The nanobody covered a patch of β-strands and neighbouring loops on an OmpA-like domain-containing protein from Rhodobacterales. All structures and binding effects described here came from computer modelling, and none was measured.

Target: MPTVTFVFFDDGSAELTASAEDVLKDASRYVRGYENVSIVLAAHMTKAEDLAGNKIDAARFDAVHAKLVELGVDEEKITGGPVGPIEILDTESDNGAADRRVDVGFIVTAP

Starting nanobody: QVQLQESGGGLVQPGGSLRLSCAASGTIYSLFMAGWYRQAPGKERELVASIYSDGETRYAESVEGRFTISRDNVKNTLYLQMNSLKPEDTAMYYCRDFATNSWGQGTQVTVSS

Structure prediction before any mutation:
């Protein structure tokens, strides 16, 4: 398992796509298979979404958190939260698609 | 809880450099995913640089090319190297550990001609 994976969202949405659900299923199996592995989430939004005022990064965090719990991950193993927008240089922008995401980081502690 | 202590702020002329440090004490995964935020008077706190568990970094447009975030896992310390400082960079700078949602107390950076 990589040390971080990503789930992505459509513009202005916190709804989990089928591919996001597949990523979370894999993450769940990994974390549940090892007592010393936990998850940290960093939920993002674009600057445009921030200006719309709907706090979509918090909604994305909530959606991913709830799905991991539904998949059997202990709430005590899930930390993190919304991290706010970061304004990336437009010269290599893909319409902000890279900022419509939640980072799913894995922490491995000593047994 | 993780405890975070920022240092390295100060008064500097435009074009100058500062290196901020954020020392973490606590669990062995402190600052595993972390970021630097800043808050200018009358503005909301904004994320300016972040680093993730795989070492990937991200930067706000306003600081890209001038700021570098890094992490020393042996010292459990997060750094922000700030070069080519501008008056617009004047703010209180905070580090944040994403895993514990812990914040430092902040360190003031003032860029004045």

Residues are numbered sequentially along each chain, without an antibody numbering scheme. Every swap was in the binder, and each trial was built on and compared with the baseline, the best design up to that point. The starting design had no reliable modelled pose.

Trial 1 made D54N in CDR2, replacing an acid that had no assignable contacts with its amide. The swap was predicted to be neutral and was not kept. Removing the charge left the pose unresolved.

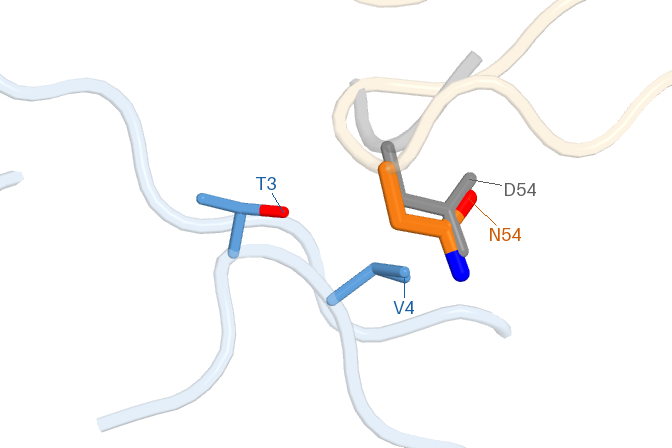
D54N near target T3 and V4, with the old side chain in gray, the new one in orange and target residues in blue. Here and below, any dashes link polar atoms that lie close in one sampled model; some don't hold up in repeat predictions, and the text doesn't count them.

Trial 2 put an aromatic ring on the preceding CDR2 position with S53Y, where the serine's partners were also unknown. This ranked worse. No dependable pose emerged to explain why.

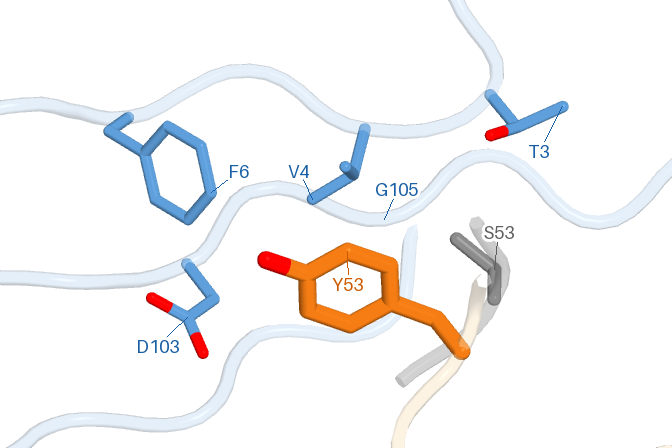
S53Y with target V4, F6 and D103.

Trial 3, R96Y, replaced a CDR3 arginine, as yet unplaced against the target, with tyrosine. The effect was predicted to be deleterious. The pose stayed uncertain, so no particular contact could be blamed.

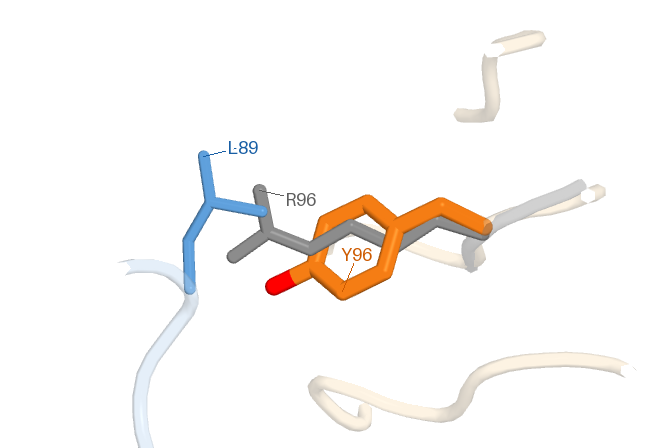
R96Y with target L89.

Trial 4 enlarged a CDR1 methionine with no established contacts through M33W. The variant ranked below the baseline. The rigid indole may have been too bulky, though there was no trustworthy pose to check.

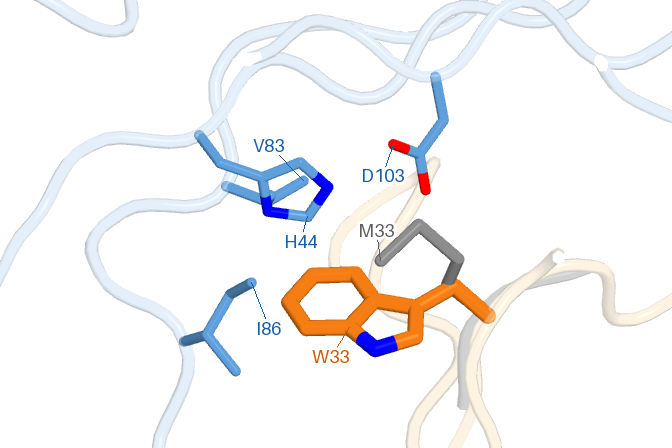
M33W with target H44, V83 and D103.

Trial 5 made A34V at the end of CDR1, where the alanine had no known partner. It ranked better and became the baseline. The binder now had a defined pose, yet V34 made no consistent target contact. This position usually faces a nanobody's core, so valine may have supported the loop from behind.

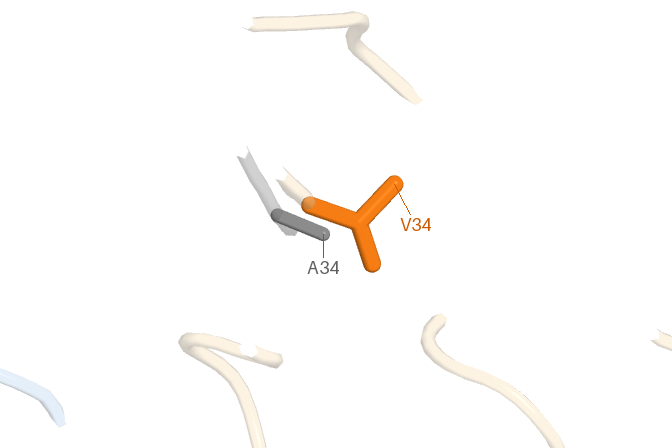
A34V, with no target residue close enough to be drawn.

Trial 6, F32M, altered the CDR1 phenylalanine that lay against target V4, V40, A42, D103 and G105. The swap was predicted to be strongly deleterious, and the pose became unreliable. Small side chains and a glycine offer a shallow surface, which probably suited a flat ring better than a flexible chain.

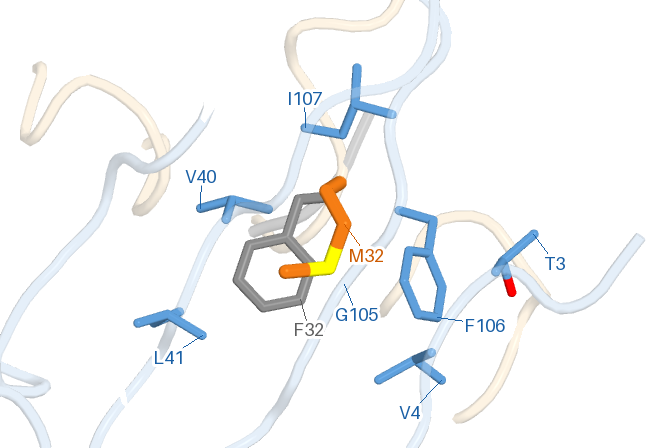
F32M with target V4, V40 and G105.

Trial 7 made R58W in CDR2, where the arginine rested on target I88 and sat near the like-charged target R101. The design ranked far worse and lost its defined pose. Any relief from repulsion was apparently outweighed, perhaps because this partly acidic loop region preferred a flexible cation.

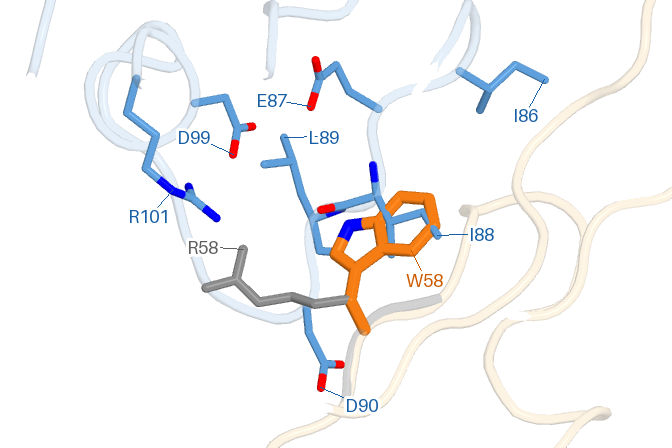
R58W with target I88, D99 and R101.

Trial 8, F32K, put lysine in place of the ring covering target V4, V40, A42, D103 and G105. A large drop in rank followed, with no credible pose. Although target D103 offered an opposite charge, the mostly nonpolar patch was probably a poor home for an amine.

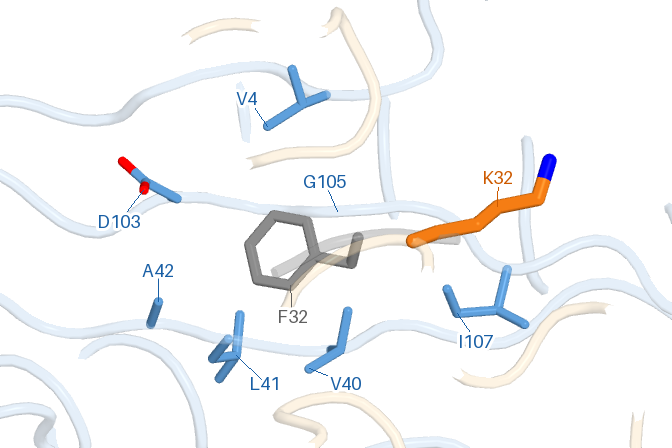
F32K with target V40, A42 and D103.

Trial 9 added a hydroxyl to that same ring with F32Y. This was predicted to be deleterious, though a pose survived. Y32 kept target V40 and hydrogen-bonded to D103, but no longer packed against V4, A42 or G105. Binder Y52 lost its packing on target D103, while binder E61 approached the like-charged target E87 and binder E64 met target L89. The hydrogen bond seemed not to repay the lost packing.

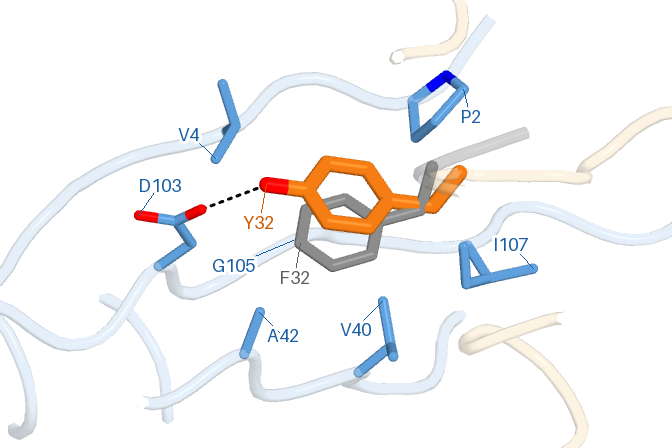
F32Y with target V4, V40, A42 and D103.

Trial 10, A99F, enlarged a CDR3 alanine that grazed target V40, T79 and I107. It ranked far worse, and the binder could no longer be placed with confidence. The space probably could not take a ring without disturbing the loop.

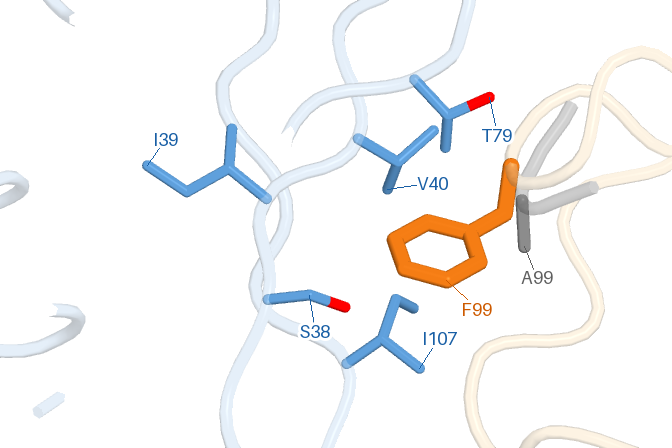
A99F with target V40, T79 and I107.

Trial 11 combined L31E in CDR1 with A99E. The leucine had brushed target I107 and V108, and the alanine V40, T79 and I107. Together they were predicted to be strongly deleterious, leaving no reliable pose. Both put carboxylates beside largely nonpolar residues, so either could have been responsible.

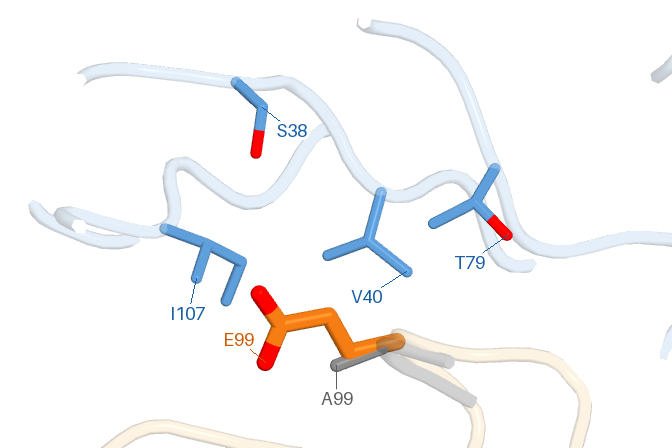
A99E with target V40, T79 and I107.

Trial 12 paired L31F, at the light contact with target I107 and V108, with F98Y, whose CDR3 ring sat on target A42 and V83. The pair fell far below the baseline and had no settled pose. Extra bulk at 31 or a hydroxyl at 98 may have spoiled the fit.

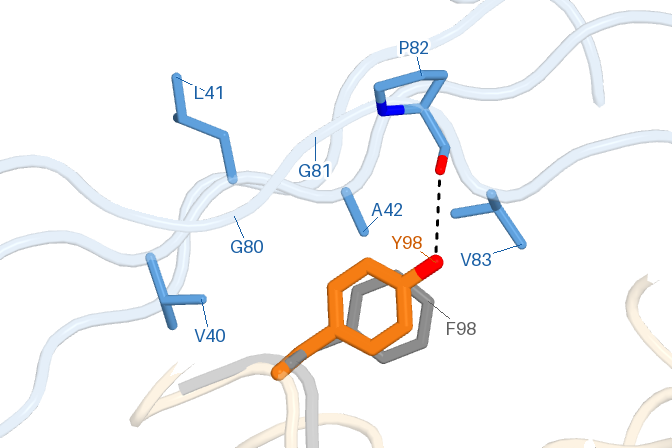
F98Y with target A42, G80 and V83.

Trial 13 made T100V in CDR3, where threonine only skimmed target T79. The swap was predicted to be beneficial and was carried forward. V100 had no persistent target contact, but in the framework R38 gained a salt bridge to target E87, and E46 packed against target P85 and E87. Exchanging a hydroxyl for a methyl may have shifted how the whole binder sat.

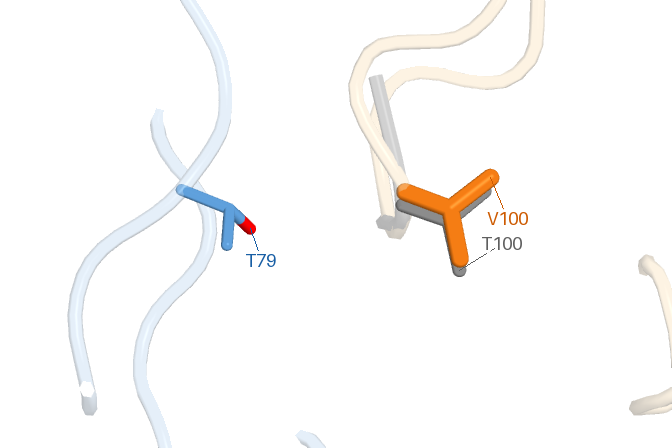
T100V with target T79.

Trial 14 changed CDR1 with I28S and M33F. The isoleucine had no regular partner, and the methionine lightly touched target A42 and V83. The result ranked far worse, without a dependable pose. Crowding at 33 would fit the earlier tryptophan result, but I28S was not tested separately.

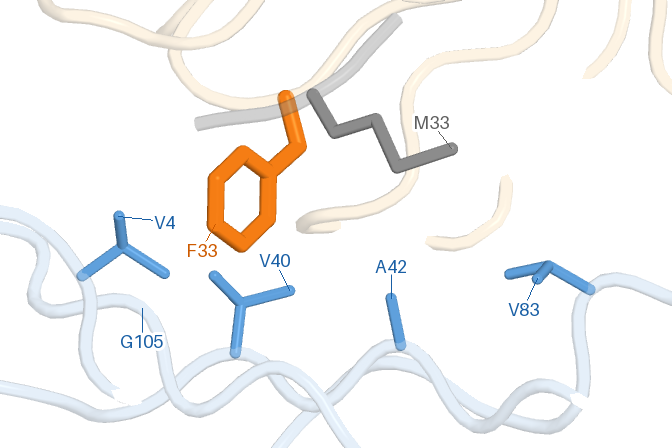
M33F with target V40, A42 and V83.

Trial 15 joined F32Y to Y52I in CDR2. F32 had covered target V4, V40, L41, A42, D103 and G105, while Y52 hydrogen-bonded to target H44 and D103. The prediction was strongly deleterious, and the pose dissolved. F32Y had already hurt on an earlier baseline, and isoleucine's inability to make those hydrogen bonds plausibly added to the cost.

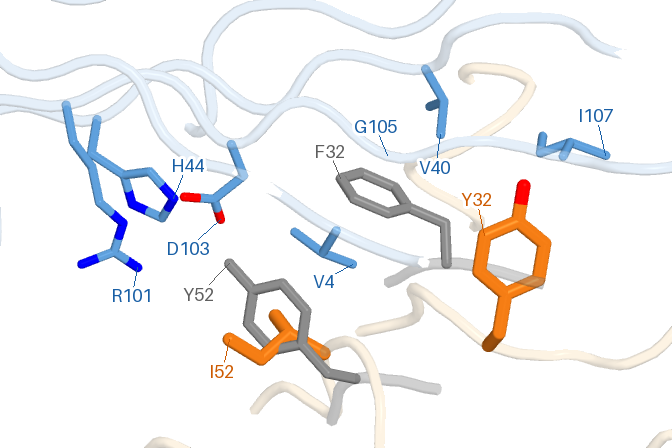
F32Y and Y52I with target V40, H44 and D103.

Trial 16 made Y29L and S30G, at CDR1 positions without lasting target contacts. The pair ranked better and entered the baseline. Neither new residue engaged the target consistently, but binder M33 now packed against target V83. The loop may have settled more comfortably, although neither swap could be credited alone.

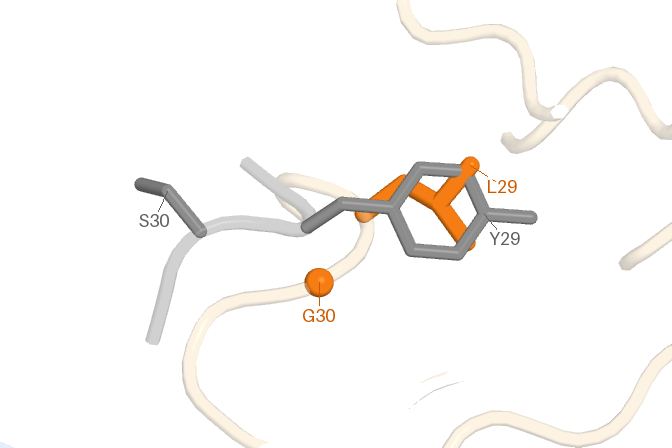
Y29L and S30G, with no target residue close enough to be drawn.

Trial 17 combined F32M and M33V, replacing the ring on target V4, V40, A42, D103 and G105 and the methionine on target V83. It ranked far worse and gave no reliable pose. Losing the ring might have sufficed, as in trial 6, leaving the shorter valine's effect unknown.

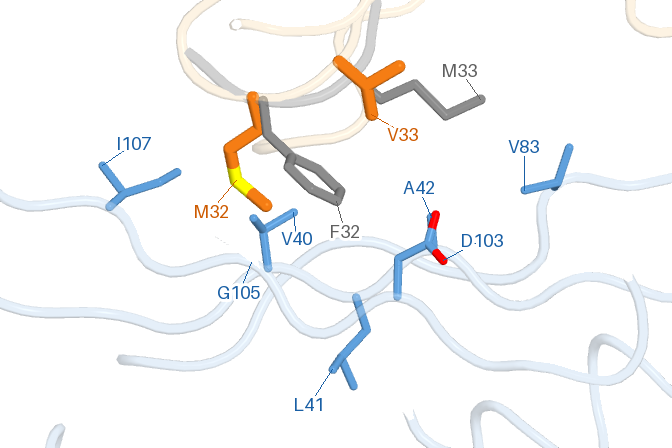
F32M and M33V with target V40, A42, V83 and D103.

Trial 18 made L31I and V100P, where leucine leaned on target I107 and valine glanced off target T79. These were predicted to be beneficial and were both kept. Each new residue retained its predecessor's contact. Binder A99 now packed on target V40, and binder N101 hydrogen-bonded through its backbone to target T79 and also bonded to the backbone of target G80. Binder R58 no longer sat near target R101. Proline may have stiffened CDR3 in a useful shape, but its share was not isolated.

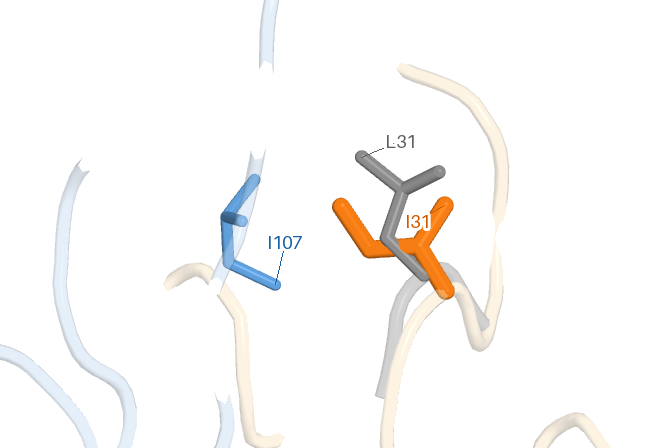
L31I with target I107.

Trial 19, A99Y, put tyrosine where alanine nestled against target V40. The design ranked far worse. Y99 reached target V40, T79 and I107, but the backbone hydrogen bonds from binder F98 to target G80 and from binder N101 to target T79 disappeared. Binder R58 also left target I86 and returned near target R101. The ring probably wedged CDR3 away from the target.

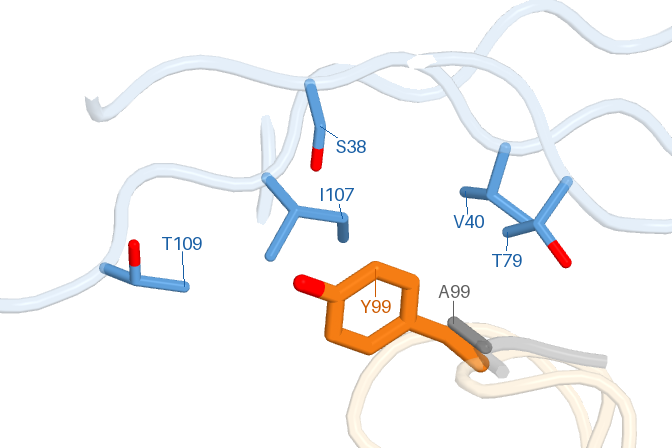
A99Y with target V40, T79 and I107.

The best design came from trial 18 and carried Y29L, S30G, L31I, A34V and T100P. It ranked far better than the start and had a confidently predicted interface.

Final nanobody: QVQLQESGGGLVQPGGSLRLSCAASGTILGIFMVGWYRQAPGKERELVASIYSDGETRYAESVEGRFTISRDNVKNTLYLQMNSLKPEDTAMYYCRDFAPNSWGQGTQVTVSS

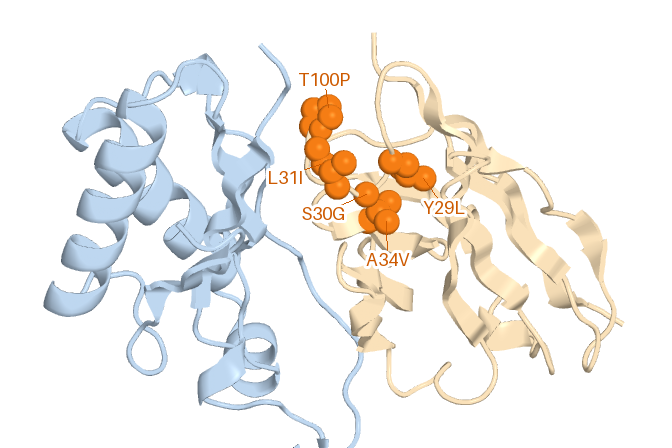
The final complex, with the target in pale blue, the binder in pale orange and side chains that differ from the start as orange spheres.

The predictions favored a close-fitting nonpolar centre: binder F32 over target V40, A42, D103 and G105, flanked by an aliphatic residue at 31 on target I107, and by M33 and F98 on target V83. Position 99 did best as alanine, probably because it left room for binder F98 and N101 to hydrogen-bond along target T79 and G80.

Polar contacts surrounded that centre in the final model. Binder Y52 bonded to target D103, R96 to the backbone of target P82, and R58 formed a salt bridge with target D99. The framework contributed too, though it was never varied: Y37 bonded to the backbone of target V83, E44 paired with target K55, and L47 and E61 made backbone hydrogen bonds with target P85 and E87.

The models disfavored methionine, lysine or tyrosine at 32, rings at 99, tryptophan at 33 or 58, and tyrosine at 53 or 96. They favored keeping the main contact residues and making modest swaps beside them, at 29 to 31, 34 and 100, where the gains appeared to come from how the loops were held.